# Fitting a helical minibinder to a DUF1579 protein

A tryptophan on a β-strand marked the binding site of the target, a DUF1579 domain-containing protein from Pseudomonadota. With methionines and phenylalanines it formed a hydrophobic patch, bordered by loops rich in acidic residues.

Target sequence: MTIKAMMAGVALLAMSGTAFAEDSEEIMARLAALEGEWMLLDENGEVTDIVASTFRITASGSTLMERMFPDSPDGYEMLNVYHIDGDRVLMTHYCSAGNQPRLSAISTDEDRLSWEMESITNLSNPGDDHMHQAEFVFHGDDRLTTHWNSMSDGELSDESATFELQRRQ

Starting binder, 76 residues: DEDERERILERIYEYLAENADLIFFFKDEEEEERFAEPLVAELREDGFPDDDIDYLYRIIMVLIKAFKFFGRFRRD

Computed backbone of the complex, before any changes:
């Protein structure tokens, strides 16, 4: 196999046969690039005056803190806190349910991060509602789509949320 | 203009807070639209032009959908 064939084979495997992979530092770098304010888009894709999320790097650069709907009334603002744990990237979600799902990132390609719950604190009953899955879809540096799913009665709910976000310029 | 939009957004947030427990039970968009009607009427009575009313509809519908999903987890 020539060097040209090896380069072509590697590229083909990376795109078609070999699983795309990022280490935790690369994943965290994609998340850290979200720092700033993100405006919610309406159903027509037009920007609104709603701040959907703010992201701020803190804890000496180790942590990304997200405030969801930070201007909203009491009970609607939520937090997501992101950090590395060895070879994983974790997010802990804080919402009105009062439990704290912790999700780990799964990097499926350069434009997506999927999140699956790996643990939860303060789940009083196994059937109580809680967030379970999320997905971030990156559209360049200034557009983001987020998807959120939950569990109810131990099963994935049919209901989900999708937010279309644009970085405030 | 910007001052009016800020006032409308603040009023929308106040309206959502005043009715927080109701949002979680809307079964379809028709109920969501009916929820917005008293606020629309309030703004019309106060003399807000059609452009402001259209703005209110856009914003409150987006917020209702977002908060309905997460708000159903609320514990009183």
């Amino acid at each position: 196999m020539t060097i040209k064939a090896m380069m072509a084979g590697v590229a083909l495997l990376a795109m078609s046969g070999t699983a795309f992979a990022e280490d935790s530092e690369e994943i965290m770098a994609r998340l850290a690039a979200l720092e700033g304010e993100w405006m919610l888009l309406d159903e027509n894709g037009e920007v609104t005056d709603i701040v959907a999320s703010t992201f701020r790097i803190t804890a000496s650069g180790s942590t990304l803190m997200e405030r969801m709907f930070p201007d909203s009334p009491d009970g609607y603002e939520m937090l997501n806190v992101y950090h590395i744990d060895g070879d994983r990237v974790l997010m802990t979600h804080y919402c009105s349910a009062g439990n704290q799902p912790r999700l780990s990132a799964i990097s499926t390609d350069e434009d997506r991060l999927s999140w699956e719950m790996e643990s939860i604190t303060n789940l009083s009953n196994p059937g109580d509602d809680h967030m379970h899955q999320a997905e971030f879809v990156f559209h360049g540096d200034d557009r983001l789509t987020t998807h959120w799913n939950s569990m109810s009665d131990g099963e994935l709910s049919d209901e989900s949320a999708t937010f279309e976000l644009q970085r405030r310029q | 203009d910007e001052d009016e939009r800020e006032r409308i957004l603040e009023r929308i947030y106040e309206y959502l807070a005043e009715n927080a427990d109701l949002i979680f039970f809307f079964k379809d968009e028709e109920e969501e639209e009916r929820f917005a009607e008293p606020l629309v009427a309030e703004l019309r009575e106060d003399g807000f032009p059609d452009d402001d009313i259209d703005y209110l509809y856009r914003i409150i519908m987006v917020l209702i959908k977002a908060f309905k999903f997460f708000g159903r987890f609320r514990r009183d």

All structures and changes in binding were predicted by computation, not measured in the lab.

The binder initially laid its third helix across the patch, with support from helix 1 and the C-terminal loop. Each round mutated the best design so far, called the reference, and was judged against it.

## Round 1

Together, Y55F, K65P and F73I appeared to impair predicted binding. In helix 3, Tyr55 had hydrogen-bonded to target Asp49 and Lys65 had grazed target Glu43. Phe73, in the terminal loop, had rested on target Ala97, Asp129, Met131 and Ser150.

The mutant could not be placed reliably on the target. Removing the tyrosine hydroxyl, putting proline in a helix and giving up an aromatic ring were all plausible costs. The starting design remained the reference.

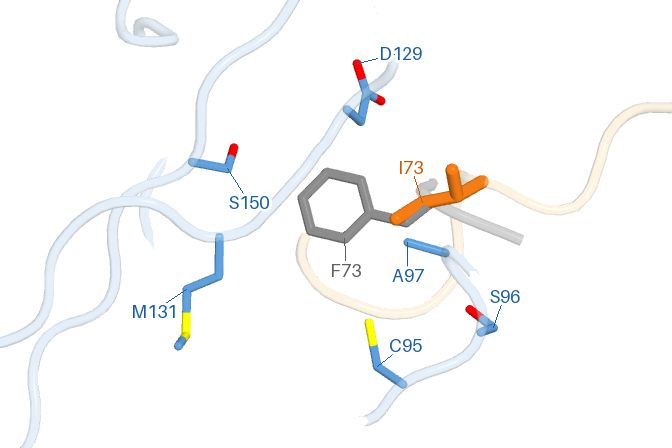
F73I is shown with the old side chain gray, the new one orange and target residues, including Ala97, Asp129, Met131 and Ser150, blue. Here and below, any dashes link polar atoms that lie close in one sampled model; a bond that most other predictions lack is treated as absent in the text.

## Round 2

The computed verdict on L9M, A17W and A66Q was a large loss. In helix 1, Leu9 had skimmed target Asp49 and Ala17 had sat against target Pro73. Ala66, in helix 3, had met target Phe69 and Phe163.

Again no dependable complex emerged. Larger side chains may have crowded the places where the alanines fitted, but no single mutation could be blamed. All three were dropped.

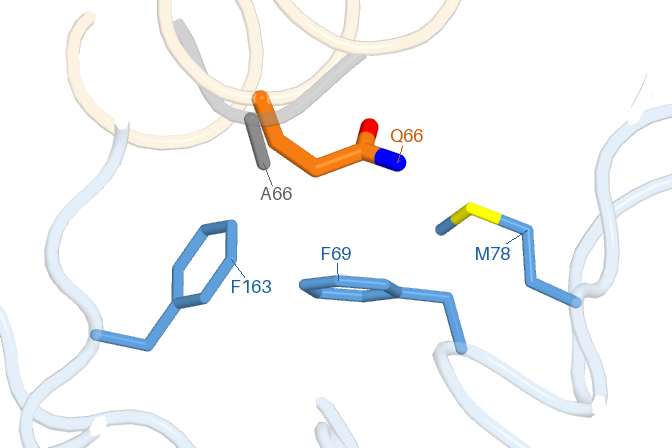
A66Q is shown with target Phe69, Met78 and Phe163.

## Round 3

With G71N, the binder was predicted to grip the target about as well as before. Gly71, late in helix 3, had only brushed target Ser96. Asparagine hydrogen-bonded to that serine and leaned on target Tyr76, while binder Arg72 lost its packing against target Glu159. These changes may have offset one another, and glycine was retained.

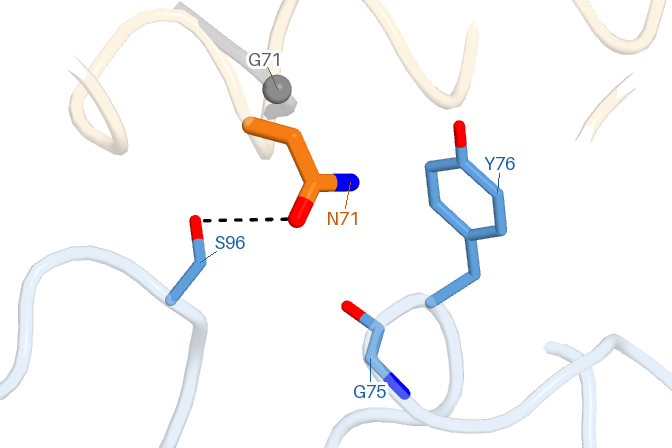
G71N is shown with target Gly75, Tyr76 and Ser96.

## Round 4

Predicted binding after E10L, F70L and R75K was tentatively improved. Phe70 in helix 3 had contacted target Met68, Met78, Met131, Trp148 and Phe163, whereas leucine settled against target Phe69, Tyr76 and Met78. Position 10 in helix 1 made no lasting contact in either form. In the terminal loop, a salt bridge from Arg75 to target Asp128 gave way to a marginal contact between Lys75 and target Asp129.

Other contacts shifted too: binder Leu9 reached target Ile50, and binder Lys65 bonded to the backbone of target Thr162. The smaller residue at 70 may have let the binder reseat itself, although its contribution was not isolated. The triple mutant became the reference.

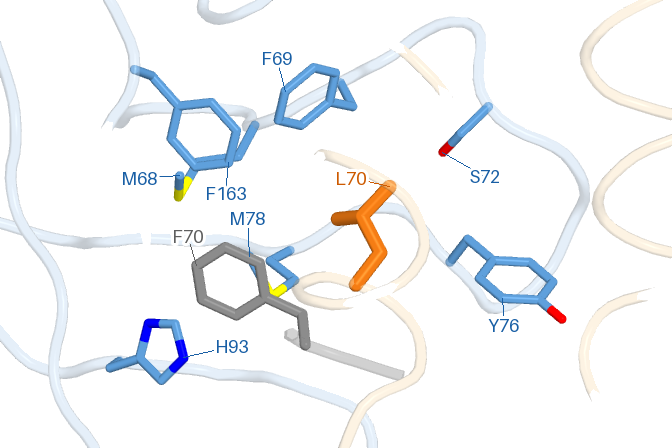
F70L is shown with target residues including Met68, Phe69, Tyr76, Met78 and Phe163.

## Round 5

When introduced into this binder, L9V improved modelled binding. Leucine in helix 1 had touched target Ile50, and valine lay against both Asp49 and Ile50, while binder Ile59 lost its own contact with Ile50. The shorter side chain probably fitted this target loop more comfortably. Made alone, the mutation could be credited with the gain, and it was carried forward.

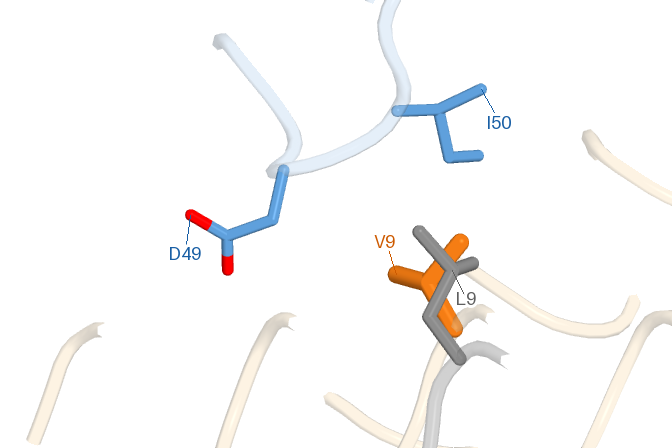
L9V is shown with target Asp49 and Ile50.

## Round 6

E6R with G71L appeared to improve predicted binding. Glu6 in helix 1 had scarcely reached target Arg168, but arginine formed a salt bridge with target Asp71. In helix 3, leucine turned glycine's faint contact with target Tyr76 into steady packing.

Both made chemical sense, one matching an acidic loop and the other covering an aromatic ring, but their shares could not be separated. Both entered the reference.

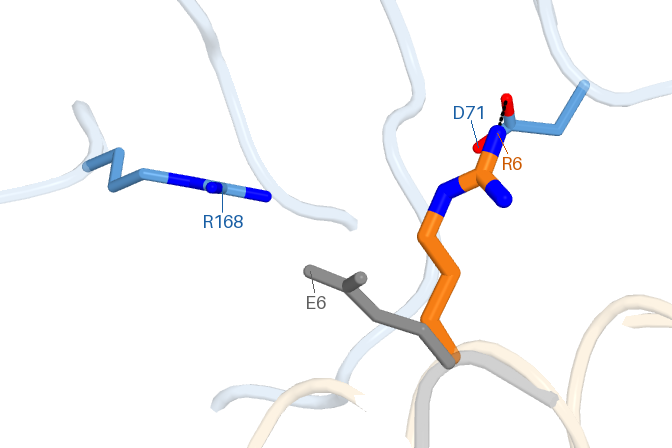
E6R is shown with target Asp71 and Arg168.

## Round 7

For R6K and A66E, the predicted verdict was a loss. Lysine preserved the salt bridge to target Asp71, and glutamate, like alanine, lay against target Phe69. A carboxylate pressed onto a hydrophobic surface must shed water with little compensation, so A66E seemed the likelier cause, though it was not tested alone. Neither mutation was kept.

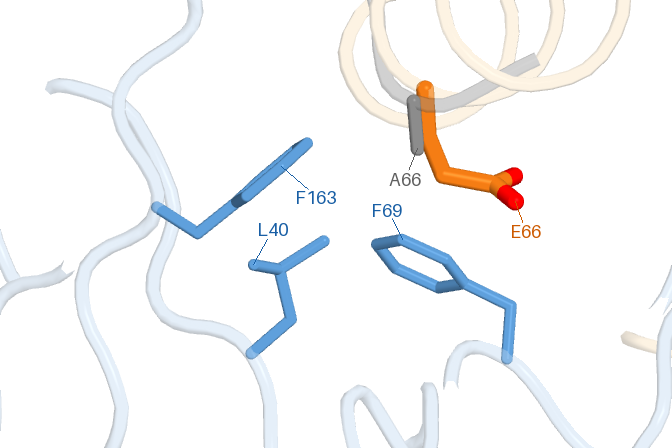
A66E is shown with target Leu40, Phe69 and Phe163.

## Round 8

With R5T, F69M and L70M, the binder's modelled grip was about the same. Thr5 in helix 1 still touched target Asp49 but lacked arginine's salt bridge. Binder Met69 kept most of the phenylalanine's partners, including target Trp148, and exchanged target Met131 for Met68. Binder Met70 kept leucine's contacts and added target Ser72.

The patch seemed to accept flexible hydrophobic substitutes, although opposing effects could have cancelled. The reference stood.

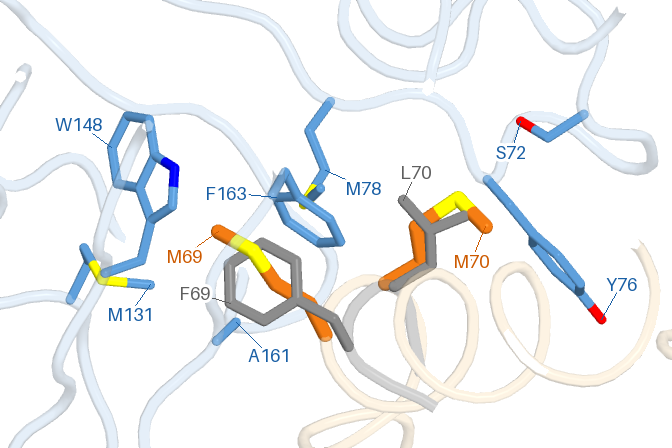
F69M and L70M are shown with target residues including Tyr76, Met78, Trp148 and Phe163.

## Round 9

Computed binding after R74H was tentatively unchanged. In the terminal loop, arginine's hydrogen bond to target Tyr76 was replaced by histidine packing on the same residue. One modest interaction apparently stood in for another, and the mutation was not adopted.

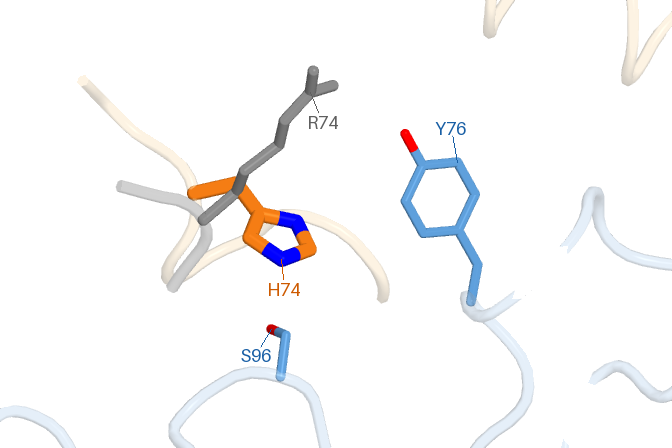
R74H is shown with target Tyr76 and Ser96.

## Round 10

Introduced alone, L16F impaired predicted binding. Neither side chain at this helix 1 position made steady contact with the target, and the only change elsewhere was new packing of binder Ile59 on target Ile50. The contacts did not explain the result, though the ring might have disturbed the binder's own fold. Leucine stayed.

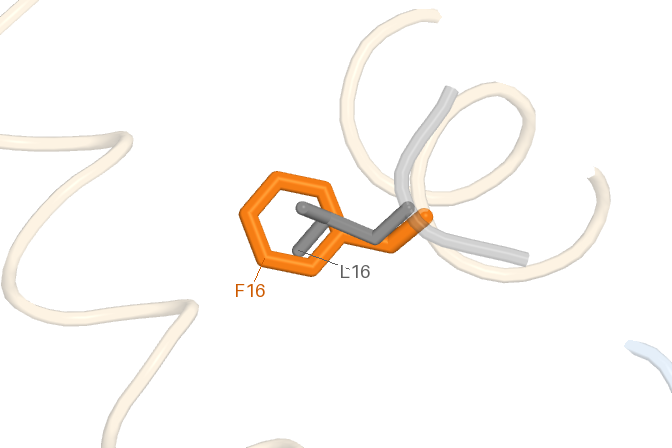
L16F is shown with no target residue near enough to be drawn.

## Round 11

R5G, V9E and F73Y appeared to weaken binding in the prediction. Glycine gave up Arg5's packing and salt bridge with target Asp49. Glu9 still touched target Ile50 but brought its negative charge close to target Asp71, which lost its contacts with binder Arg6 and Leu10. Binder Tyr73 kept the phenylalanine's packing and added hydrogen bonds to target Ser150 and the backbone of Met131.

Repulsion and lost contacts along helix 1 may have outweighed anything the new hydroxyl offered. The set was discarded.

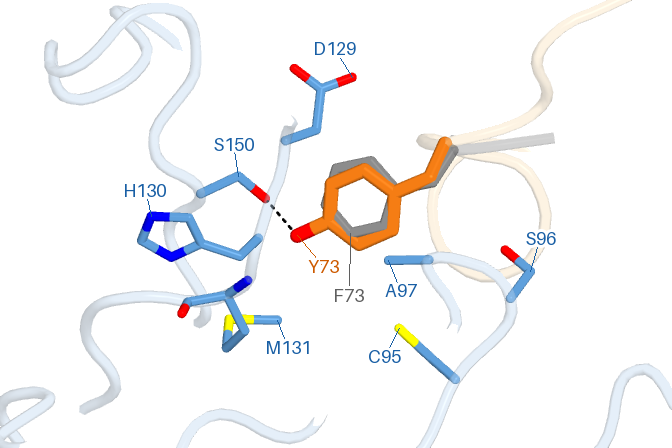
F73Y is shown with target residues including Cys95, His130, Met131 and Ser150.

## Round 12

The modelled verdict on R58H, L70Q and R74F was a loss. Arg58 in helix 3 had formed salt bridges with target Asp42 and Glu46, whereas histidine only packed against and hydrogen-bonded to Asp42. Binder Gln70 traded packing on target Tyr76 for hydrogen bonds to its backbone and to target Ser72. Binder Phe74 lay against target Tyr76 and Ser96 without arginine's hydrogen bond.

Lost charge pairing or an amide in hydrophobic surroundings could have been responsible. The reference was retained.

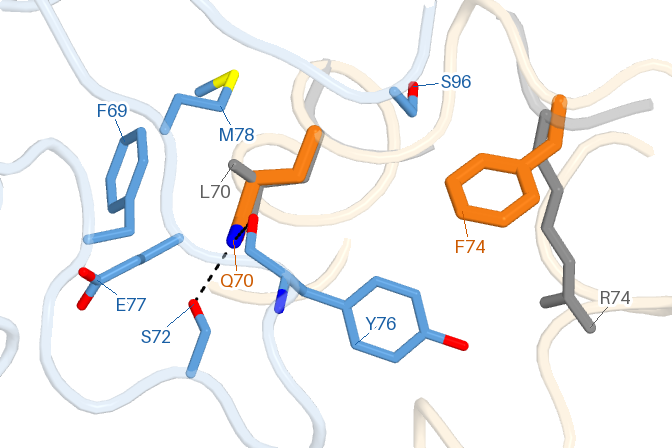
L70Q and R74F are shown with target residues including Ser72, Tyr76, Met78 and Ser96.

## Round 13

With E29M, the binder was expected to hold the target about equally well. Glu29 in helix 2 had lain near the like charge of target Glu43, which methionine hardly reached. The repulsion was probably weak or screened by water, and the mutation was left out.

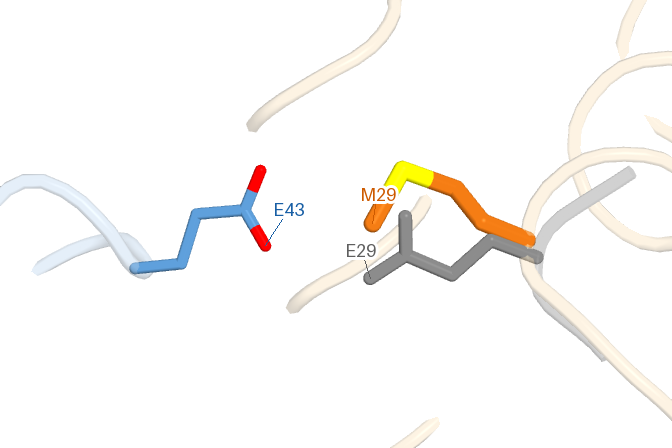
E29M is shown with target Glu43.

## Round 14

After D3E and R74H, predicted binding seemed unchanged. Neither acid at position 3 in helix 1 engaged the target steadily. Binder His74 lost arginine's bond to target Tyr76 and this time merely grazed target Ser96, suggesting that the bond mattered little. Neither mutation was carried forward.

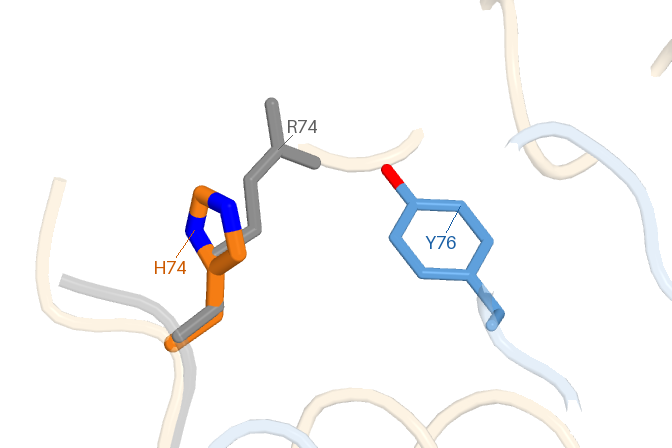
R74H is shown with target Tyr76.

## Round 15

When introduced together, V62A and R74H had no evident effect on computed binding. Val62 in helix 3 had packed against target Leu40 and Asp42, while alanine only skimmed Leu40 and Ile50. Binder His74 now touched and hydrogen-bonded to target Ser96. Since R74H alone had been neutral, valine's extra bulk seemed dispensable. The reference did not change.

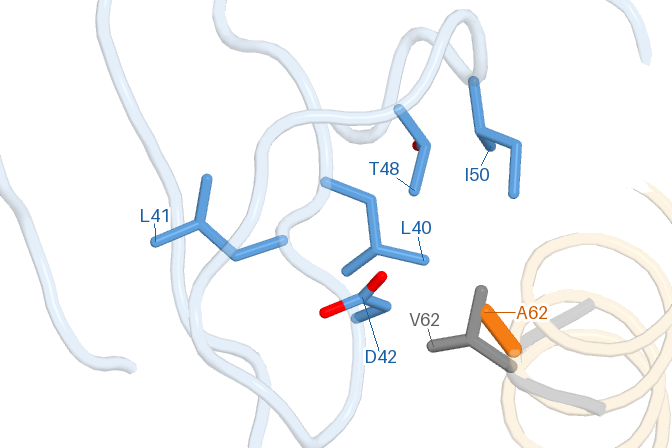
V62A is shown with target residues including Leu40, Asp42 and Ile50.

## The resulting design

The best design was the reference set in round 6, carrying E6R, L9V, E10L, F70L, G71L and R75K. Its predicted binding was far better than that of the starting design, and its interface was modelled with confidence.

Final sequence: DEDERRRIVLRIYEYLAENADLIFFFKDEEEEERFAEPLVAELREDGFPDDDIDYLYRIIMVLIKAFKFLLRFRKD

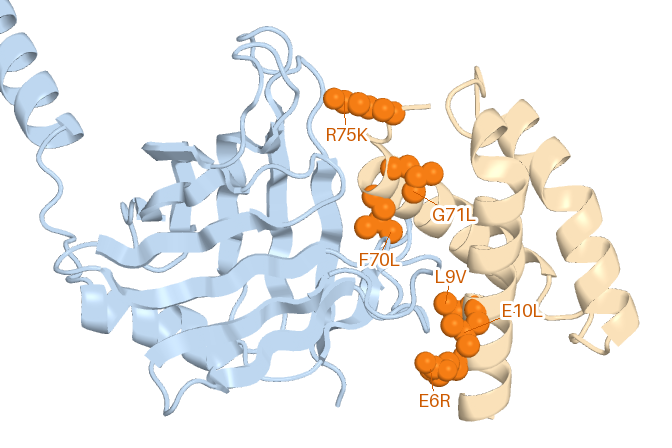
The whole final complex is shown with the target pale blue, the binder pale orange and the side chains that differ from the start as orange spheres.

## What the target wanted from a binder

The predictions favored a hydrophobic face on helix 3. Binder Phe69 covered the patch around target Trp148, Leu70 met target Phe69, Tyr76 and Met78, and binder Phe67 and Leu71 also rested on Tyr76. Methionines at binder positions 69 and 70 were tolerated together. Just beyond the helix, binder Phe73 lay against target Cys95, Ala97, Asp129, His130 and Ser150.

Along the acidic loops, the favored design paired binder Arg6 with target Asp71, and binder Arg58 with target Asp42 and Glu46. A compact valine at position 9, facing target Asp49 and Ile50, gave the only predicted gain traced to a single mutation. Binder positions 3, 29, 62 and 74 tolerated the substitutions tried.

The predictions disfavored phenylalanine at binder position 16. Less certainly, because these mutations came in groups, they argued against larger polar residues at 66, glutamine at 70, proline within helix 3 and an acid near target Asp71. Added hydrogen bonds were not by themselves a sign of better predicted binding.